A binder for this site on a bacterial HPt domain-containing protein faced a mixed chemical problem. The largely helical surface presented methionines, isoleucines and leucines among asparagines, acidic side chains and backbone groups, so covering its nonpolar parts also meant accommodating polar neighbours.

Target sequence: MTETILNQSMIKDIQDVMGDEAIEVISELIHSFLRDAPKQIVKMKDGVVENDREVVLLAAHTLKGSSANIGAEFLSSTSFELEMTAESDDIPLILSKINNIENAFNTTKAELQRVASNF

Starting nanobody (VHH) sequence: DVQLQESGGGSVQAGGSLTLSCTASGLDLSSYWNGWYRQAPGKERELIATILDDGRTAYKDSVQGRFIITRDNTGDNTKSTVTLQMNRLKPEDTAVYYCNTAQLLGDDETWGQGTRVTVSS

The two are predicted to dock like this:
Amino acid sequence: MTETILNQSMIKDIQDVMGDEAIEVISELIHSFLRDAPKQIVKMKDGVVENDREVVLLAAHTLKGSSANIGAEFLSSTSFELEMTAESDDIPLILSKINNIENAFNTTKAELQRVASNF
Amino acid sequence: DVQLQESGGGSVQAGGSLTLSCTASGLDLSSYWNGWYRQAPGKERELIATILDDGRTAYKDSVQGRFIITRDNTGDNTKSTVTLQMNRLKPEDTAVYYCNTAQLLGDDETWGQGTRVTVSS
């Protein structure tokens, strides 16, 4: 399990080059992720309720990709686990994996909110 | 395991041009923030050009207008190239040049050997 940590050296370097514009770019990335990722988790839960495993799979796939993009590797990995098995797992196991995804997201969210509050 | 390889360095007269390339095996660089750094003798390594995941670019004042960073995202996900076109080179551009990638979360980057650029008067 890889701990989620902020890449402080990258942020400093980009701020040195872009100045205040770096803050806007990083803030937009953080807020976009924090707005969109919970929607995928809601879609996963709705997919289970509606017995629509393709919806669960696609939401997991989307969250895997967006998490990887920002470097949230544990969240991406837990999303991948659900993506790979959404069509075959029984419902209790799918719900357990969605819970794992939600917990991983909350950890990522806390880290990203700390960064955003310092802007 | 990501492997970044810099190339294109060499010796050039002031006013000349060079093109540096950075290739990555097994990684789609378009999903990452990419940057070119340089380290002149006796100085700290500094970021001089960056290209963001959405394609926006930024440059240090000392190279603005002379250097151009681009990224080639061909349909082949096994090869990605980030390029630094360096025009109107000056002796103060003499340095070892490194490319790197970064994400908002995660560990610090690992540095390669870089590619040496020497600009003579």

The structures and binding effects described here were computed, so they are plausible estimates and not measurements. Residues are numbered sequentially along each chain, without an antibody scheme.

In the starting design, the binder's Trp33 in CDR1 lay against target Met10, Ile14, Val25, Ile26 and Leu29, while its Arg56 in CDR2 formed a salt bridge with target Glu28. CDR3 combined nonpolar contacts with backbone hydrogen bonds. Each variant was made from, and compared with, the best design so far, called the current lead.

## Gly106 to Ala

Gly106 in CDR3, which formed a backbone hydrogen bond with target Ile5, was changed to Ala. By the model's reckoning, this variant was a stronger binder than the starting design, and it became the current lead.

Ala106 lost that bond and only grazed target Ile5, Leu6 and Asn7. Elsewhere, binder Leu104 reached target Ile26 and binder Glu109 bonded to target Asn7, while binder Tyr37 lost contact with target Asp13. The methyl group may have helped by restricting the loop's shape.

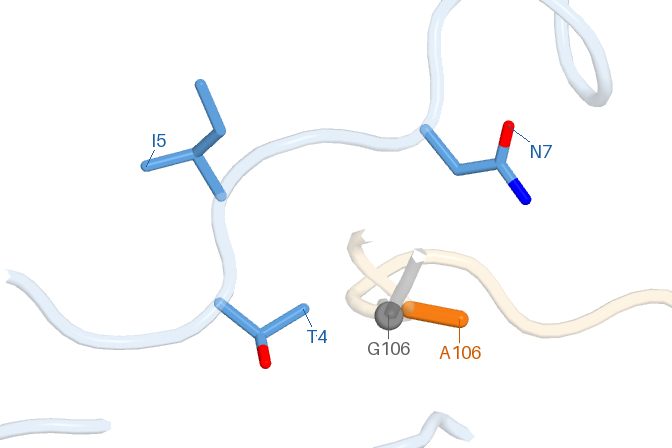
Gly106 to Ala near target Thr4, Ile5 and Asn7, with the old side chain in gray, the new one in orange and target residues in blue. Dashes in these pictures mark polar contacts in a single prediction; the description keeps to bonds found in a majority of the models.

## Ala102 to Leu

Ala102 in CDR3, which rested against target Met10, became Leu. Carrying this change, the binder was improved in predicted binding, and the leucine was kept.

Leu102 touched target Ile14 as well as Met10, although binder Leu47 lost its own contact with Ile14. The longer side chain probably covered this nonpolar patch more fully.

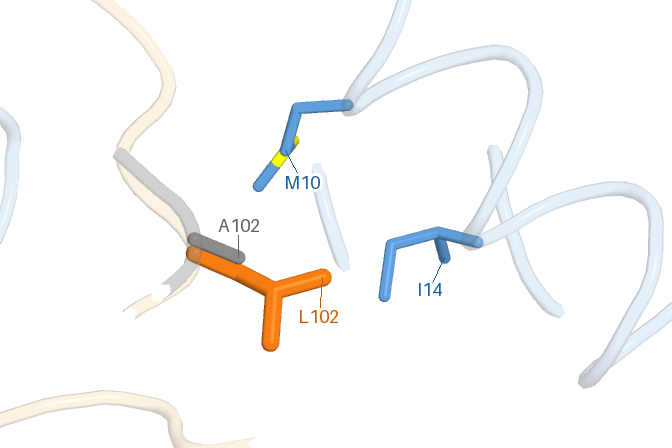
Ala102 to Leu beside target Met10 and Ile14.

## Leu52 to Phe

Leu52 in CDR2, which only brushed target Val25, was changed to Phe. Modelled binding held at about the same level, and the current lead retained Leu52.

The ring lay against target Met18 and Val25. Binder Leu47 regained target Ile14, and the backbone of binder Ser31 bonded to target Asn69. Additional contacts thus did not guarantee a better design.

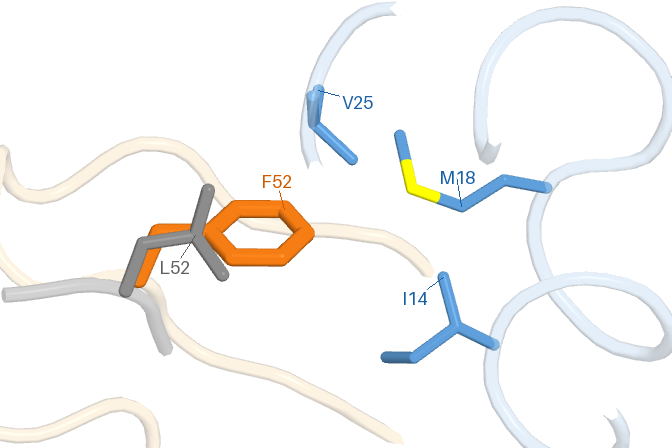
Leu52 to Phe with target Ile14, Met18 and Val25.

## Gln103 to Ile

Gln103 in CDR3 became Ile. The glutamine had touched target Ile70 and Gly71, bonding through its backbone to target Asn7 and through its side chain to the backbone of target Ala68. The variant was computed to be a far weaker binder than the current lead and was set aside.

No reliable bound arrangement emerged. Isoleucine cannot make the side-chain hydrogen bond, but whether that loss caused the decline remained unclear.

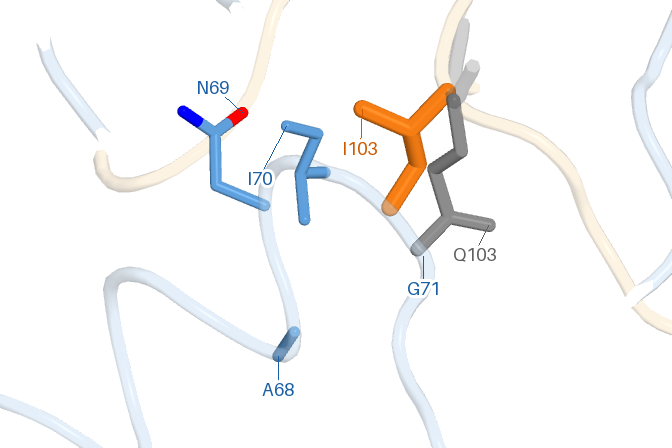
Gln103 to Ile, laid onto the earlier design's pose, with target Ala68, Asn69, Ile70 and Gly71.

## Tyr59 to His and Leu104 to Arg

This variant combined Tyr59 to His in CDR2 with Leu104 to Arg in CDR3. Tyr59 had skimmed target Val17, whereas Leu104 had nestled among target Leu6, Ile11, Ile26 and Ile30, with backbone bonds to Asn7 and Ile70. Carrying both changes, the binder was greatly impaired in predicted binding, and neither was kept.

The model could not place the binder with confidence. Burying a charged arginine among nonpolar side chains was a likely cause, although the changes were not tested separately.

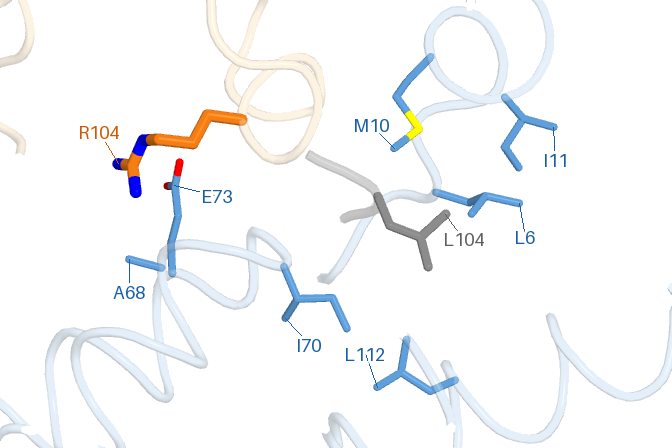
Leu104 to Arg, laid onto the earlier design's pose, with target residues including Leu6, Met10, Ile11 and Ile70.

## Ala106 to Pro

Ala106 in CDR3, then in light contact with target Ile5, Asn7 and Gly71, was changed to Pro. Predicted binding worsened sharply, so alanine stayed.

There was no dependable structure to inspect. Proline removes the backbone NH and restricts the chain far more than alanine does, which may have prevented the loop from fitting the target.

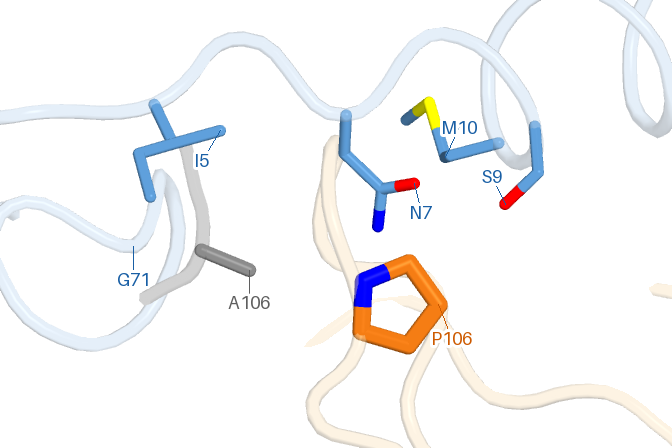
Ala106 to Pro, laid onto the earlier design's pose, with target residues including Ile5, Asn7 and Gly71.

## Ser31 to Trp

Ser31 in CDR1, which scarcely reached target Asn69, became Trp. By the model's reckoning, the variant was a stronger binder than the current lead, which it replaced.

Trp31 lay against target His61 and Gly65. Because glycine has no side chain, it leaves an open patch on a helix, and the broad indole ring plausibly suited that surface.

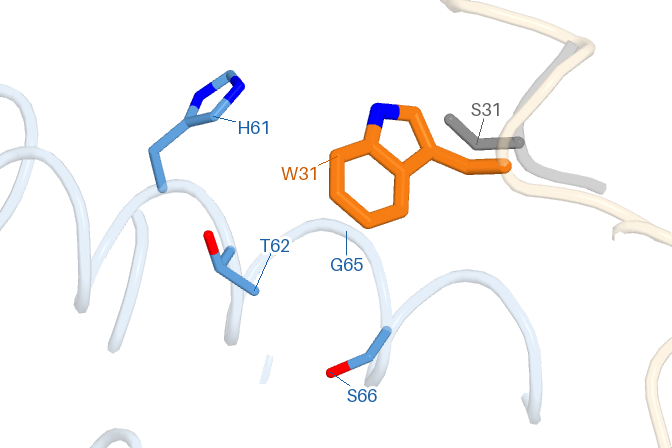
Ser31 to Trp beside target His61, Thr62, Gly65 and Ser66.

## Asp53 to Asn and Leu105 to Val

Asp53 to Asn in CDR2 was paired with Leu105 to Val in CDR3. Asp53 had grazed target Asn69, while Leu105 had touched target Thr4, Gly71 and Leu112 and made a backbone bond with Ile70. Carrying this pair, the binder was severely impaired in computed binding, and the current lead stood.

Asn53 bonded to target Asn69, and Val105 met target Ala72, Thr108, Glu111 and Leu112, but the bond to Ile70 disappeared. Binder Tyr32, Trp33 and Gln103 also lost contacts with target Asn69, Met10 and Ala68, respectively. Valine, being shorter and branched nearer the backbone, may have shifted the loop, though this variant alone could not establish that.

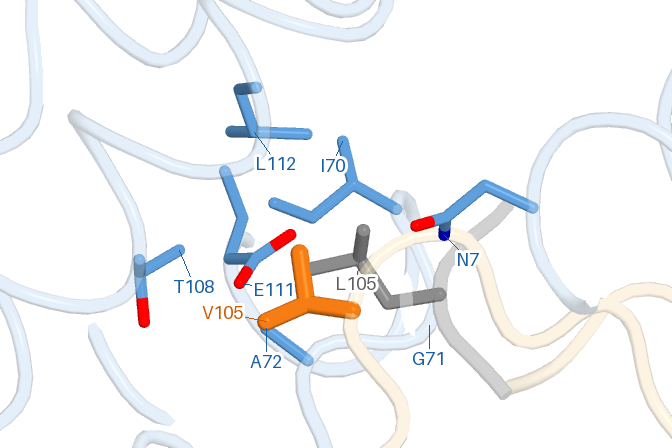
Leu105 to Val with target residues including Ile70, Ala72, Thr108, Glu111 and Leu112.

## Gln103 to Glu

Gln103 in CDR3, still bonded to target Asn7 and Ala68 and touching Gly71, was changed to Glu. The model rated this variant a weaker binder than the current lead, and it was dropped.

Glu103 retained the contacts with target Asn7 and Gly71, but lost the Ala68 bond and sat near target Glu73. Binder Tyr32 and Leu52 also parted from target Asn69 and Met18, respectively. Repulsion between the neighbouring carboxylates probably contributed.

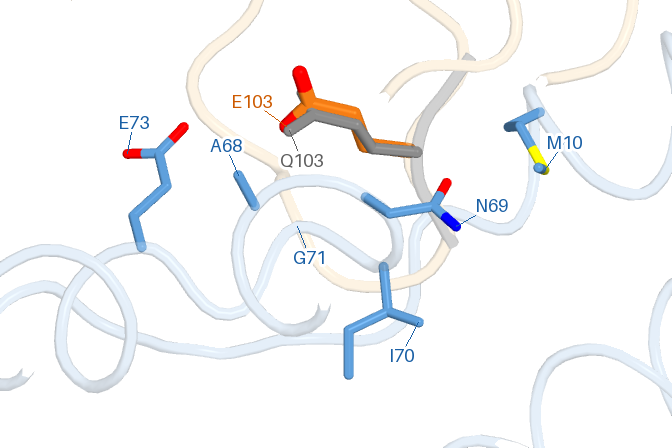
Gln103 to Glu with target residues including Ala68, Gly71 and Glu73.

## Gln103 to Ile and Asp107 to Leu

Within CDR3, Gln103 to Ile was combined with Asp107 to Leu. Gln103 had contacted target Asn7, Ala68 and Gly71, while Asp107 had just reached target Glu73. Carrying both changes, the binder was improved in predicted binding and became the current lead.

Ile103 kept only the backbone bond to target Asn7, and Leu107 settled against target Ile5. Binder Leu104 exchanged its backbone bond with target Ile70 for a packing contact. Replacing an acid near Glu73 with a nonpolar partner for Ile5 may have helped. However, Leu107 was not tested alone, and Trp31 had arrived since Ile103 fared poorly, so the gain belonged to the pair in this setting.

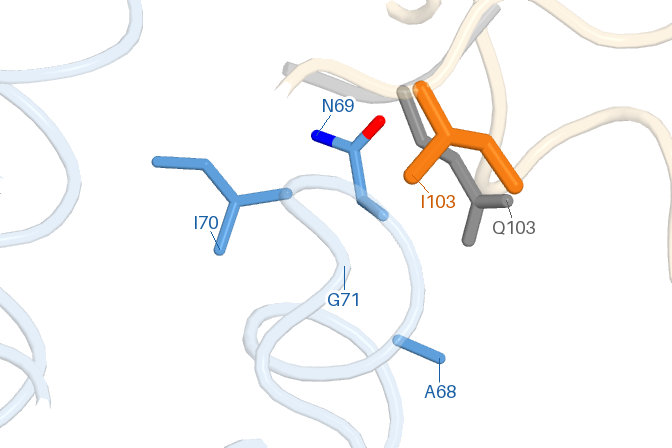
Gln103 to Ile beside target Ala68, Asn69, Ile70 and Gly71.

## Leu102 to Val

Leu102 in CDR3, which covered target Met10 and Ile14, became Val. Modelled binding worsened greatly, and leucine was retained.

Val102 touched the same target residues, so the contacts did not explain the loss. Since leucine also outperformed alanine, its longer reach may have allowed a snugger fit.

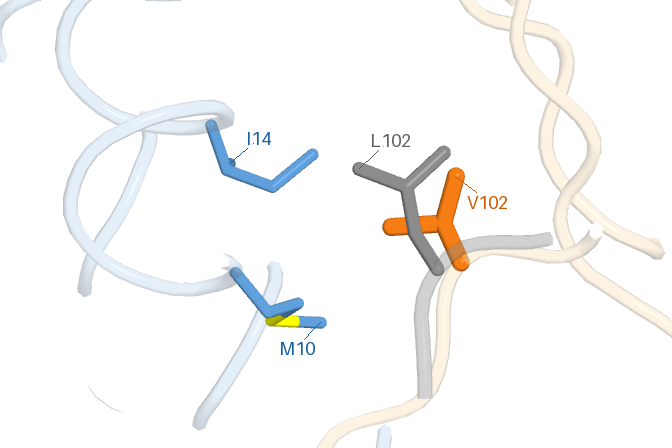
Leu102 to Val with target Met10 and Ile14.

## Leu105 to Lys

Leu105 in CDR3 was changed to Lys. It had lain against target Gly71, Glu111 and Leu112, with a backbone bond to Ile70. By the model's reckoning, this variant was a much weaker binder than the current lead, and it was discarded.

Its position on the target was uncertain. Although target Glu111 offered an opposite charge, the cost of drawing lysine out of water may have outweighed any attraction.

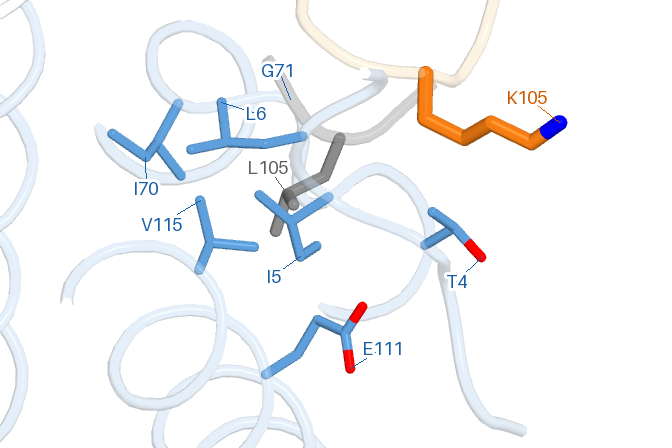
Leu105 to Lys with target residues including Leu6, Ile70, Gly71 and Glu111.

## Tyr59 to Asp and Leu104 to Asp

Tyr59 in CDR2 and Leu104 in CDR3 both became Asp. Tyr59 had brushed target Val17, while Leu104 had sat among target Leu6, Met10, Ile11, Ile26, Ile30 and Ile70, with a backbone bond to Asn7. Carrying these changes, the binder was heavily impaired in predicted binding, and both were rejected.

No trustworthy complex was obtained. As with arginine, a charge at binder position 104 probably suited the nonpolar pocket poorly, although both variants also altered Tyr59.

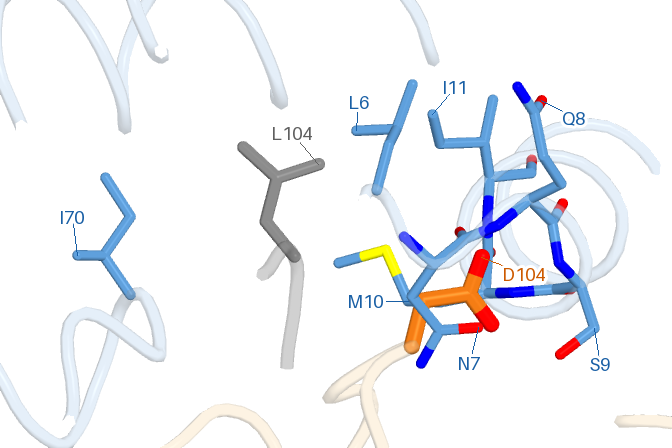
Leu104 to Asp, laid onto the earlier design's pose, with target residues including Leu6, Met10, Ile11 and Ile70.

## Leu107 to Phe

Leu107 in CDR3, which rested on target Ile5, was changed to Phe. Computed binding held roughly steady, and the current lead kept leucine.

Phe107 touched target Glu3 in addition to Ile5. Either nonpolar side chain apparently served here, with no clear benefit from the larger ring.

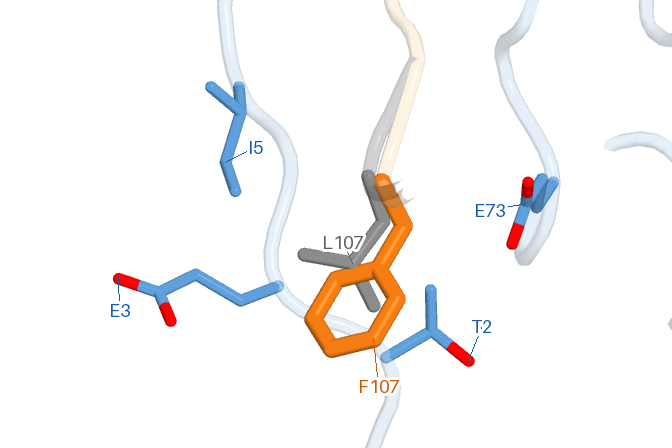
Leu107 to Phe near target Thr2, Glu3, Ile5 and Glu73.

## Asp53 to Asn

Asp53 in CDR2, in marginal contact with target Asn69, became Asn with no accompanying change. The model rated the variant about as good a binder as the current lead, and it was not adopted.

Asn53 likewise only grazed target Asn69. This pointed to Leu105 to Val as the damaging member of the earlier pair, although CDR3 had changed in the meantime.

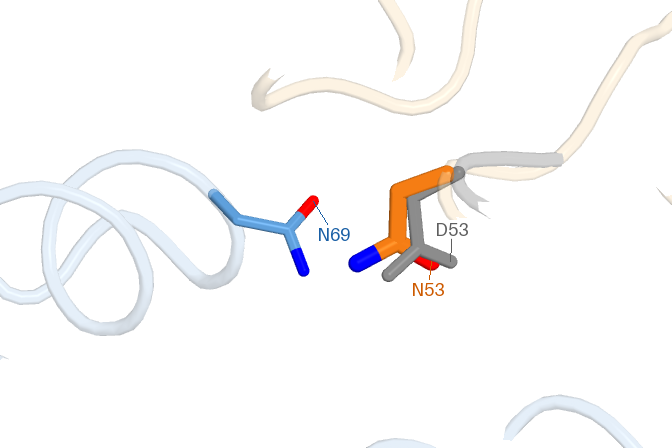
Asp53 to Asn beside target Asn69.

## Trp31 to Lys

Trp31 in CDR1, which lay over target Gly65, was changed to Lys. Carrying lysine, the binder was impaired in predicted binding, so tryptophan stayed.

Lys31 lost that contact and made a backbone bond to target Asn69. Binder Leu105 gained a backbone bond with target Ile5, and binder Ala106 and Leu107 gained interactions with target Asn7. These apparently did not compensate for removing the ring from the helix.

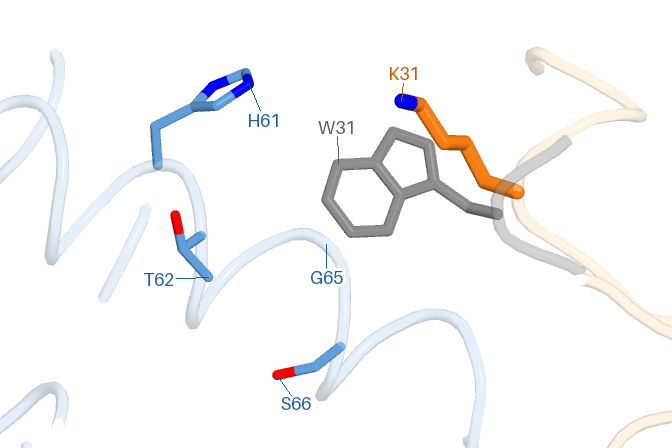
Trp31 to Lys with target His61, Thr62, Gly65 and Ser66.

## The resulting design and the target's preferences

The best design combined Ser31 to Trp, Ala102 to Leu, Gln103 to Ile, Gly106 to Ala and Asp107 to Leu. It was predicted to bind far better than the starting nanobody, with a confidently modelled interface.

Final sequence: DVQLQESGGGSVQAGGSLTLSCTASGLDLSWYWNGWYRQAPGKERELIATILDDGRTAYKDSVQGRFIITRDNTGDNTKSTVTLQMNRLKPEDTAVYYCNTLILLALDETWGQGTRVTVSS

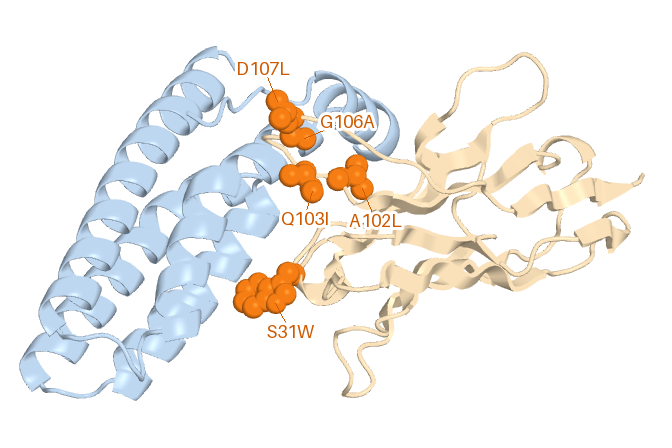
The final complex, with the target in pale blue, the binder in pale orange and side chains that differ from the start as orange spheres.

The predictions favored a largely nonpolar CDR3 secured by backbone bonds to target Asn7 and Ile70. Leucine was preferred at binder position 102 against target Met10 and Ile14, at 104 in the nonpolar pocket, and at 105 beside target Leu112. Alanine suited binder position 106, and either Leu or Phe at 107 covered target Ile5. Ile103 was favored only in a design that also had Leu107 and Trp31.

Outside CDR3, the predictions favored a broad aromatic side chain at binder position 31 over target Gly65. Binder Trp33 on the nonpolar surface and Arg56 beside target Glu28 remained in the interface but were never varied, while the changes at binder positions 52 and 53 made little difference.

The choices to avoid in the binder, as modelled, were shorter side chains at 102 and probably 105, proline at 106, glutamate at 103, lysine at 31 or 105, and most likely either charge at 104.